Biochemist: The target is a Tumebacillus tetratrico peptide repeat group 5 domain-containing protein, possibly just one domain of it: MLSTTYHFLFDVEPALVCAHPDLDGLHCLAERLYQKGKLQQAEQLFLQALAHPELDVHTETKVSVLEHLGLIATRNKLYEDAVQYFELALQAIDQA

The starting binder is a nanobody, numbered sequentially along its chain: QVQLQESGGGLVQAGGSLRLSCAASGSNLRIYRTGWYRQAPGKQRELLASILLGDLTAYADSVKDRFTISRDNAKNTVYLQINSLKPEDTAVYYCNSRTYSDDEPPESYWGQGTQVTVSS

A model of the two together, with the target as the first chain:
Amino acid sequence: MLSTTYHFLFDVEPALVCAHPDLDGLHCLAERLYQKGKLQQAEQLFLQALAHPELDVHTETKVSVLEHLGLIATRNKLYEDAVQYFELALQAIDQA
Amino acid sequence: QVQLQESGGGLVQAGGSLRLSCAASGSNLRIYRTGWYRQAPGKQRELLASILLGDLTAYADSVKDRFTISRDNAKNTVYLQINSLKPEDTAVYYCNSRTYSDDEPPESYWGQGTQVTVSS
């Protein structure tokens, strides 16, 4: 369900970047934006993935989302946020 | 711009309970984290609980058995239920919310606080 809307808003091609809708698509696009240095846009999509109802059953994706949010928070000097993200990532690993 | 208004504080006897509210208003309410803090006279402000997108919650060890953070998205309001109150919980309680946007760093907003006073 990732549409041309994501391409239009985030300057990435949906068919070339991420083919899957839903959680996997959000995570894939967020990672590509992160790699391109588009941190605020990547953060927006990682936060959408964090709110996704299926995240809890996809442990690797949940850990990746939380770790990236922690790294972005660190870059923004939001150190309390970063610690909380990394702690939540560790909890997700421990509960797997 | 986001404005936060705390309410629900007051005087309560030890063992009692209060529900604090943090109501958000303003434009562009893209809030991804709201935290509850408190500050007693002469002490540093401390983080008590936070709630993130996806209703992920975190608590300070000192309060995790007695405090519960929750959110009502329809009212743009975050609550802190504070139970089994002790005189040591007497403080001004503040909420802080952080916002996100496409092209700018997150912004942080504080309320003005609500007083909680716990008598013996």

Where does it sit?

Structural biologist: On a mostly helical surface. Target Leu47, Leu50, Ala51, Tyr85 and Leu88 form a hydrophobic patch, met chiefly by CDR2. Nearby, target Glu80 and Asp81 face arginines from CDR1 and CDR3, and CDR3 extends toward target Gln40 and Gln44. Every structure and binding outcome here is computed, not measured.

Biochemist: Is the Ser50Val/Ser101Thr/Pro106Leu variant predicted to bind more strongly?

Structural biologist: No, more weakly, with no reliable placement on the target. Binder Ser50 hydrogen-bonds to target Gln84, which valine's side chain cannot do, and binder Pro106 rests on target Leu78. Binder Ser101 has no consistent partner. The swaps' separate effects are unknown.

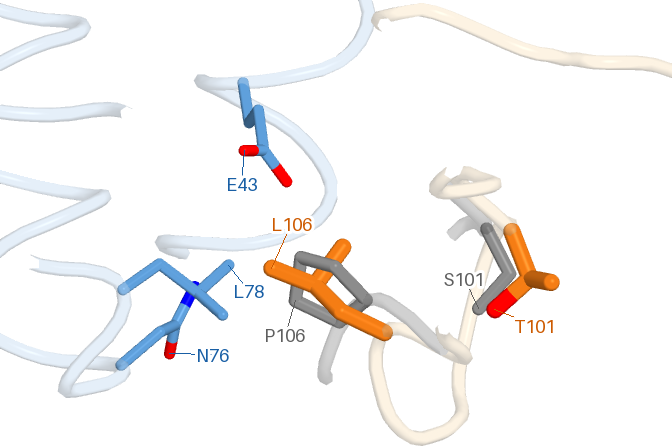
Pro106Leu and Ser101Thr on the earlier pose, with old side chains gray, new ones orange, and target Glu43, Asn76 and Leu78 blue. Dashes in these pictures mark polar contacts in a single prediction; some don't hold up in repeat predictions, and the text doesn't count them.

Biochemist: What does Arg33Lys/Leu52Pro/Tyr100Asn do to predicted binding?

Structural biologist: It weakens, and the docking becomes uncertain. Binder Arg33 pairs with target Asp81 and hydrogen-bonds to Gln84; lysine keeps the charge but loses the forked tip. Proline and asparagine may also sacrifice hydrophobic cover, from binder Leu52 over target Leu50, Tyr85 and Leu88, and from binder Tyr100 over target Leu47.

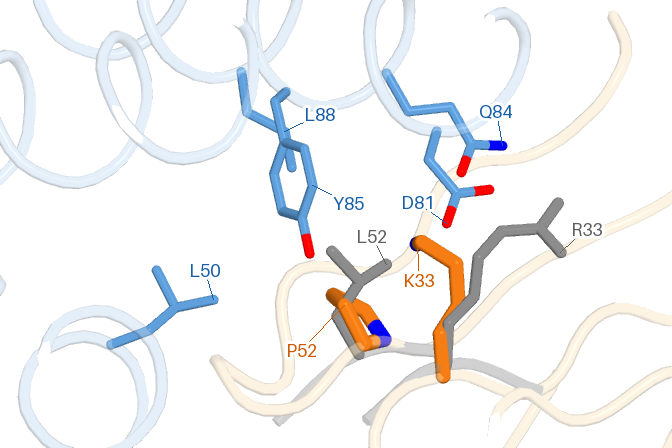
Arg33Lys and Leu52Pro on the earlier pose, near target Leu50, Asp81, Gln84 and Tyr85.

Biochemist: Would Arg33Ile/Leu53Pro/Glu107Lys be expected to beat the running best?

Structural biologist: No, it is predicted to be poorer, without a clear pose. Isoleucine cannot form the salt bridge to target Asp81, and proline may distort CDR2 where binder Leu53 meets target Leu47 and Ala51. Binder Glu107 has no regular contact to lose.

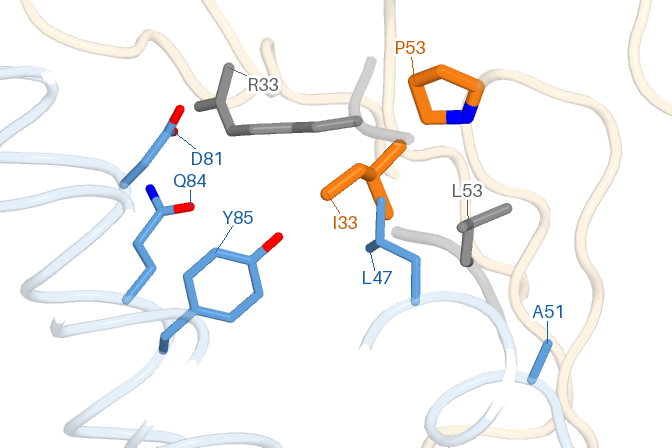
Arg33Ile and Leu53Pro near target Leu47, Ala51 and Asp81.

Biochemist: Does Arg30Gly/Tyr32His/Pro105Gly reduce predicted affinity?

Structural biologist: Yes, it seems to, and the position is unresolved. Binder Tyr32 lies against target Leu47 and hydrogen-bonds to Asp81, which the shorter histidine may not match. Binder Arg30 and Pro105 only graze the target, though glycines there could loosen both loops.

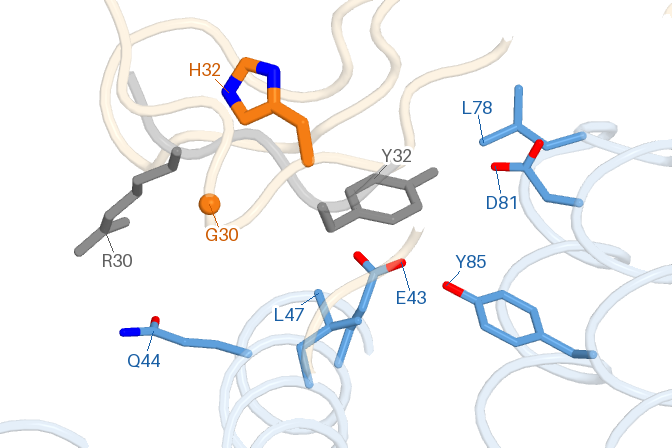
Tyr32His and Arg30Gly on the earlier pose, near target Gln44, Leu47 and Asp81.

Biochemist: Is Leu53Ile/Leu56Trp/Asp102Ser predicted to be the better binder?

Structural biologist: Yes, and it becomes the running best. Binder Trp56 keeps leucine's contact with target Leu50, gives up Leu88, reaches Leu55 and Lys62, and hydrogen-bonds to Leu50's backbone. Binder Ile53 trades target Leu47 for Leu50, while binder Tyr32 loses its contacts.

Where binder Asp102 only brushed the surface, serine joins a hydrogen-bond network with target Gln40, Glu43 and Asn76. Removing a negative charge near that glutamate plausibly helps, but no swap can claim the gain alone.

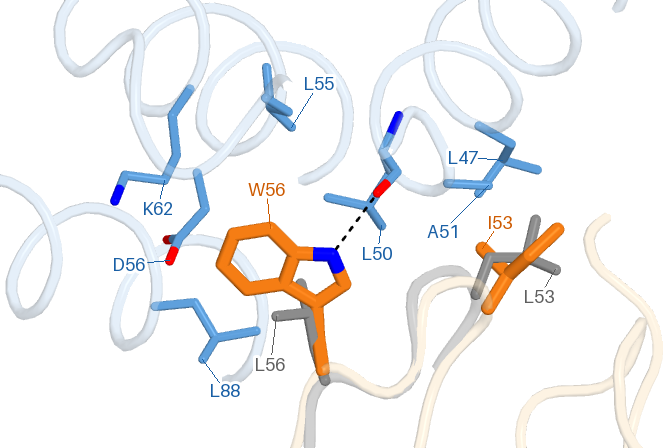
Leu56Trp and Leu53Ile near target Leu50, Ala51, Leu55 and Lys62.

Biochemist: Building on that, is Arg33Tyr/Ile53Tyr/Ser102Thr a stronger binder in the predictions?

Structural biologist: No, much weaker, with no trustworthy pose. The charge facing target Asp81 disappears, a large ring replaces isoleucine beside target Leu50 and Ala51, and threonine's extra methyl may crowd the network around target Glu43.

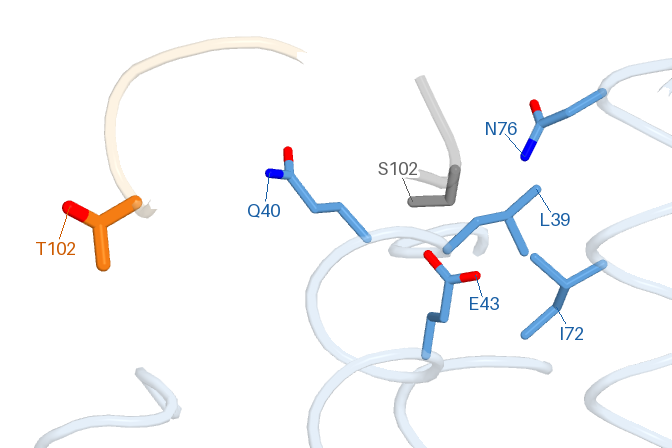
Ser102Thr on the earlier pose, near target Gln40, Glu43 and Asn76.

Biochemist: What is the expected consequence of Leu52Tyr/Ile53Val/Arg98His?

Structural biologist: Far weaker predicted binding, and no settled placement. Binder Arg98 forms salt bridges with target Glu80 and Asp81, which a short, mostly neutral histidine is unlikely to replace. The other swaps add bulk against target Tyr85 and remove it beside Ala51.

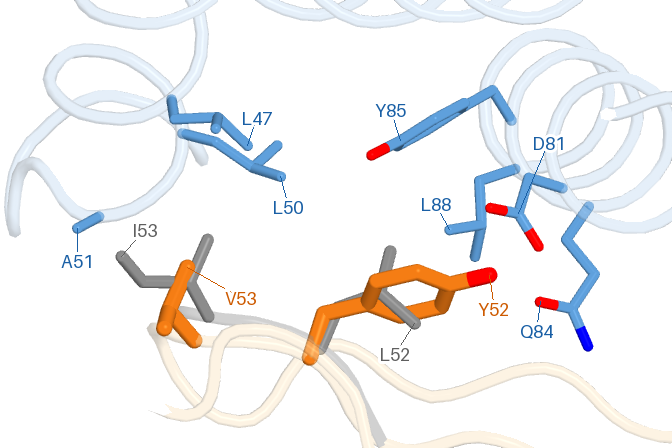
Leu52Tyr and Ile53Val on the earlier pose, near target Leu50, Ala51 and Tyr85.

Biochemist: How should Arg33Met/Tyr59Trp/Ser101Phe compare with the running best?

Structural biologist: It is predicted to be much poorer, and its docking is doubtful. Methionine has neither the charge nor the donors that binder Arg33 offers target Asp81, Gln84 and Tyr85. Binder Tyr59 and Ser101 only skim the target, and larger rings might not fit there.

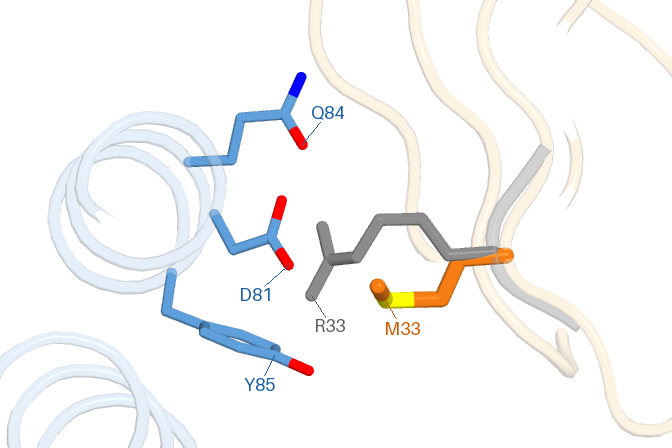
Arg33Met on the earlier pose, near target Asp81, Gln84 and Tyr85.

Biochemist: Does Arg98Asn/Ser102Lys/Asp103Asn lower the computed affinity?

Structural biologist: Yes, sharply, leaving no dependable pose. Asparagine cannot supply binder Arg98's salt bridges. Lysine could in principle pair with target Glu43, but may be too long for the serine's niche. Binder Asp103 merely grazes target Gln40.

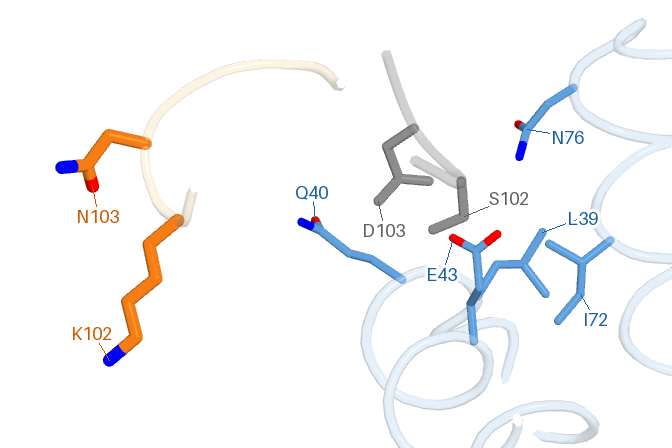
Ser102Lys and Asp103Asn on the earlier pose, near target Gln40, Glu43 and Asn76.

Biochemist: Is Ser50Ala/Ile53Val/Asp103Asn predicted to do better?

Structural biologist: No, far worse, with the placement uncertain. These are conservative swaps, yet alanine removes the hydroxyl that bonds to target Gln84, and valine offers less surface to target Leu50 and Ala51. Either could matter, as could the lost charge at binder position 103.

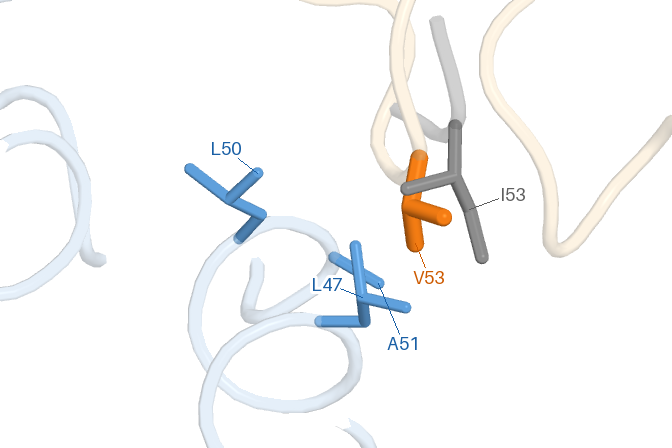
Ile53Val near target Leu47, Leu50 and Ala51.

Biochemist: Is Asn28Thr alone expected to bind more strongly?

Structural biologist: Yes, much more strongly in the prediction, making it the running best. Neither side chain has a steady target contact, but the pose shifts. Binder Tyr32 regains target Leu47 and Asp81, and binder Leu52 regains target Leu50. Binder Arg33 leaves target Tyr85, and binder Ser102 loses its backbone bond to target Glu43. An indirect effect on CDR1's shape is possible, but the contacts don't explain so large a gain.

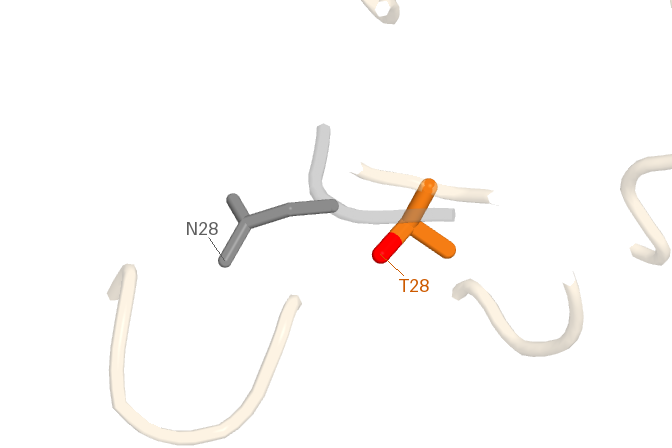
Asn28Thr with the old binder laid onto the new pose and no target residue close enough to draw.

Biochemist: What follows for predicted binding if we add Leu29Ser/Tyr32Ile/Ala58Val?

Structural biologist: It strengthens, and all three swaps carry forward. Binder Ile32 keeps tyrosine's contact with target Leu47 but drops the bond to Asp81. Binder position 58 moves from target Gln84 to Leu88, a natural partner for valine, while position 29 still has no steady partner.

Elsewhere, binder Ile53 reaches target Leu47 and binder Ser101 hydrogen-bonds to target Glu43, although binder Arg33 loses target Gln84 and binder Leu52 loses target Leu50. Closer hydrophobic packing may be what helps.

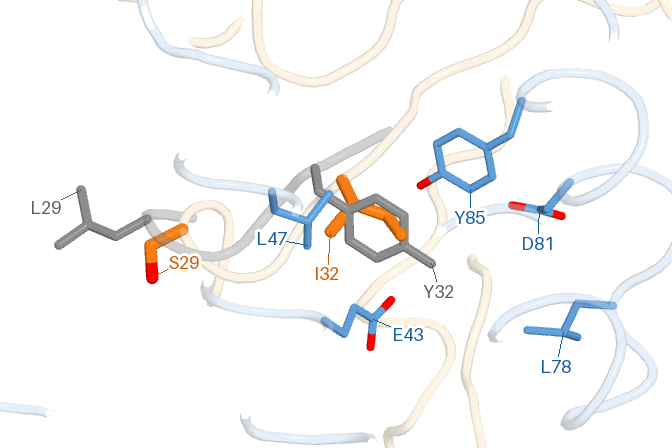
Tyr32Ile and Leu29Ser near target Leu47, Asp81 and Tyr85.

Biochemist: Would Arg98His be modelled as better than the running best?

Structural biologist: No, far poorer, with no convincing pose. Binder Arg98 now lies along target Leu78 and pairs with Asp81. This swap stands alone, so the loss belongs to it, probably because histidine lacks arginine's reach and dependable charge.

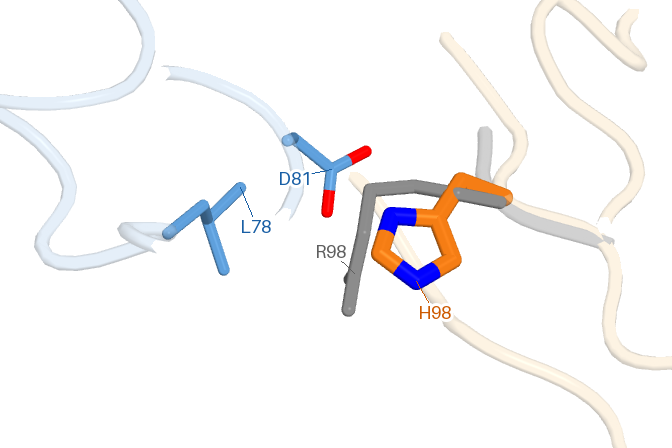
Arg98His on the earlier pose, near target Leu78 and Asp81.

Biochemist: Does Arg33Tyr/Leu52Phe/Arg98Lys cost predicted affinity?

Structural biologist: Yes, a great deal, and the docking is unresolved. Both arginines that pair with target Asp81 are gone, and phenylalanine adds bulk against target Tyr85. With those other changes present, we cannot tell whether lysine alone would serve at binder position 98.

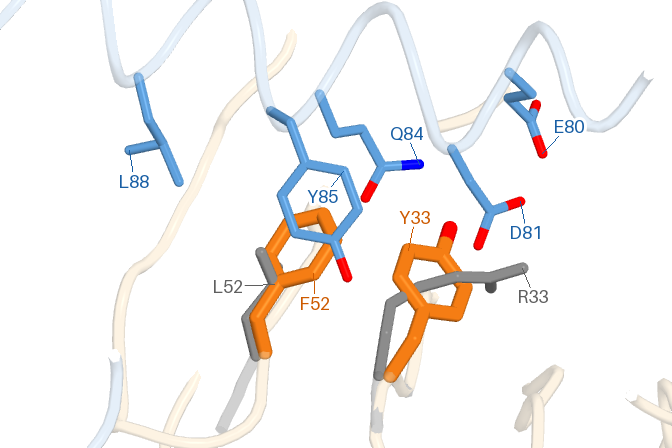
Leu52Phe and Arg33Tyr on the earlier pose, near target Asp81, Gln84 and Tyr85.

Biochemist: Is Gly54Trp/Val58Asn/Ser102Gln predicted to be an improvement?

Structural biologist: No, it is much worse and cannot be placed reliably. Tryptophan may clash where binder Gly54 skims target Leu50 and Ala51. Asparagine puts a polar group against target Leu88, and glutamine may outgrow the serine's place beside target Gln40 and Glu43.

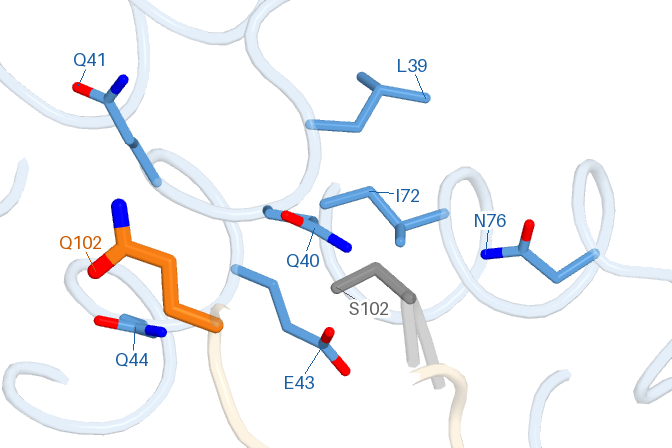
Ser102Gln on the earlier pose, near target Gln40, Glu43 and Asn76.

Biochemist: Is Arg33Gly/Ser102Phe/Pro106Leu computed to bind more strongly?

Structural biologist: No, far more weakly, without a definite pose. Glycine forfeits a salt bridge to target Asp81, phenylalanine lacks the hydroxyl for target Glu43, and losing proline may relax CDR3 over target Leu78.

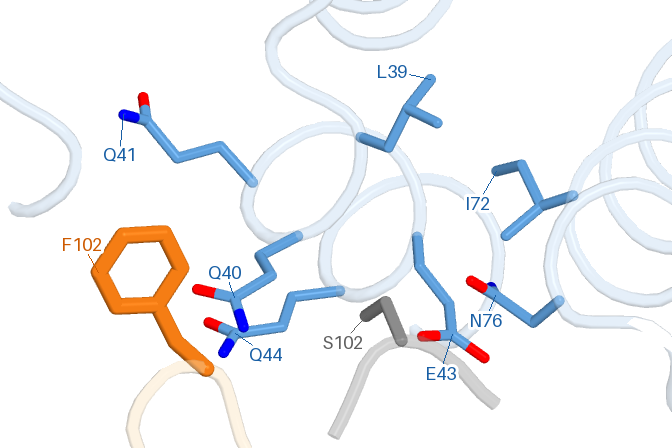
Ser102Phe on the earlier pose, near target Gln40, Glu43 and Asn76.

Biochemist: What effect is Ile32Trp expected to have?

Structural biologist: Predicted binding becomes much weaker, despite added contacts. Tryptophan keeps target Leu47 and reaches Asp81 and Tyr85, and binder Arg33 regains target Gln84. But binder Ile53 slips from target Leu47 to Leu50, binder Arg98 leaves target Leu78, and binder Ser101 loses its backbone bond to target Glu43. The ring seems to unseat the neighboring loops.

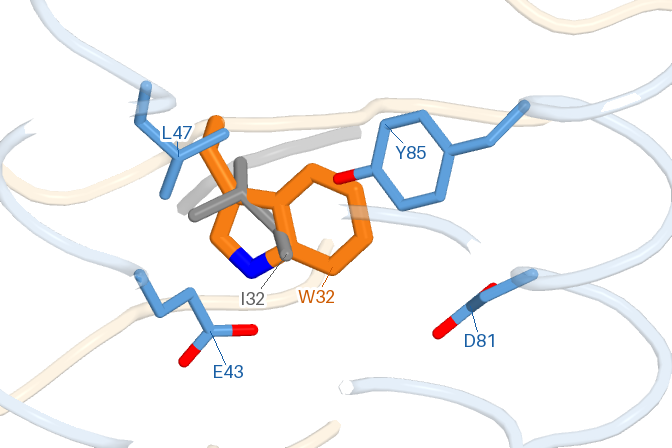
Ile32Trp near target Leu47, Asp81 and Tyr85.

Biochemist: Should Ile53Tyr outperform the running best?

Structural biologist: No, it is predicted to be far poorer. Tyrosine keeps target Ala51 but loses Leu47. In CDR3, binder Ser101 leaves target Ala73, and binder Ser102 loses its backbone bond to target Gln40. The ring probably fits this spot badly enough to disturb distant contacts.

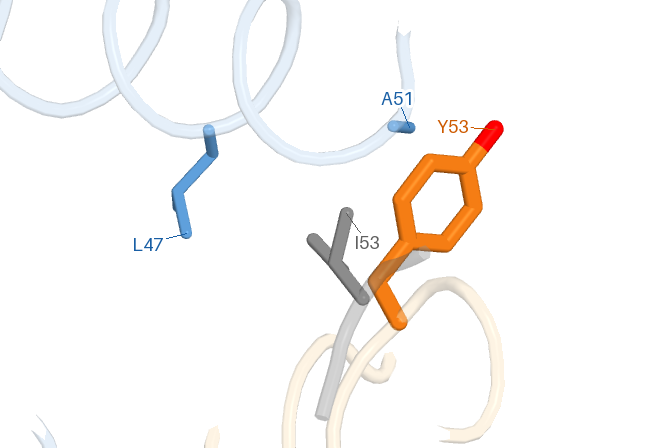
Ile53Tyr near target Leu47 and Ala51.

Biochemist: Does Ile32His reduce the modelled affinity?

Structural biologist: Yes, greatly. Histidine keeps target Leu47 and adds a hydrogen bond to Tyr85, but binder Ile53 again moves from target Leu47 to Leu50, and binder Ser101 loses its bonds to target Glu43. Histidine is much smaller than tryptophan, so shape may matter here as well as size.

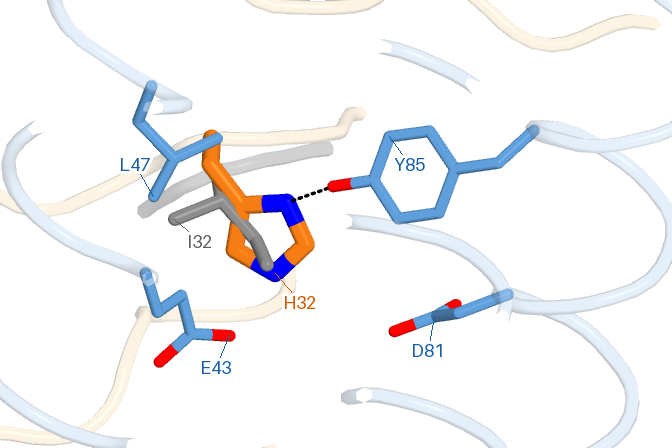
Ile32His near target Glu43, Leu47 and Tyr85.

Biochemist: Which design is best overall?

Structural biologist: The one carrying Asn28Thr/Leu29Ser/Tyr32Ile/Leu53Ile/Leu56Trp/Ala58Val/Asp102Ser. It has a confidently modelled interface and far better predicted binding than the start: QVQLQESGGGLVQAGGSLRLSCAASGSTSRIIRTGWYRQAPGKQRELLASILIGDWTVYADSVKDRFTISRDNAKNTVYLQINSLKPEDTAVYYCNSRTYSSDEPPESYWGQGTQVTVSS

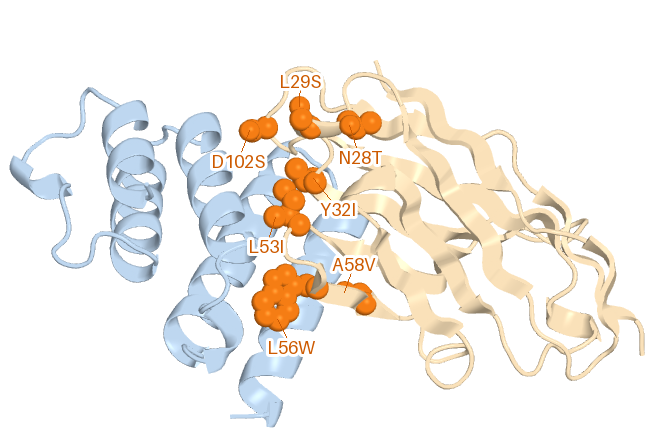
The final complex, target pale blue and binder pale orange, with side chains that differ from the start as orange spheres.

Biochemist: So what does this target want from a binder?

Structural biologist: At the hydrophobic patch, the predictions favor aliphatic side chains: binder Ile32 and Ile53 on target Leu47, binder Leu52 on target Tyr85, and binder Val58 on target Leu88. A large ring fits at binder position 56, where tryptophan spans target Leu50, Asp56, Lys62 and Leu88.

At the acidic patch, they favor binder Arg33 and Arg98 against target Asp81, flanked by hydrogen bonds from binder Tyr37 to target Glu80 and binder Ser50 to target Gln84. Around target Gln40, Glu43 and Asn76, they favor small polar residues, binder Ser101 and Ser102, with binder Tyr100 and Pro106 resting on target Leu47 and Leu78. Away from the interface, they prefer threonine to asparagine at binder position 28.

The clearest things to avoid, from single swaps, are histidine at binder position 98, tryptophan or histidine at 32, and tyrosine at 53. Replacing binder Arg33 or Ser50, or enlarging Ser102, also looks unfavorable, though those swaps always come with others.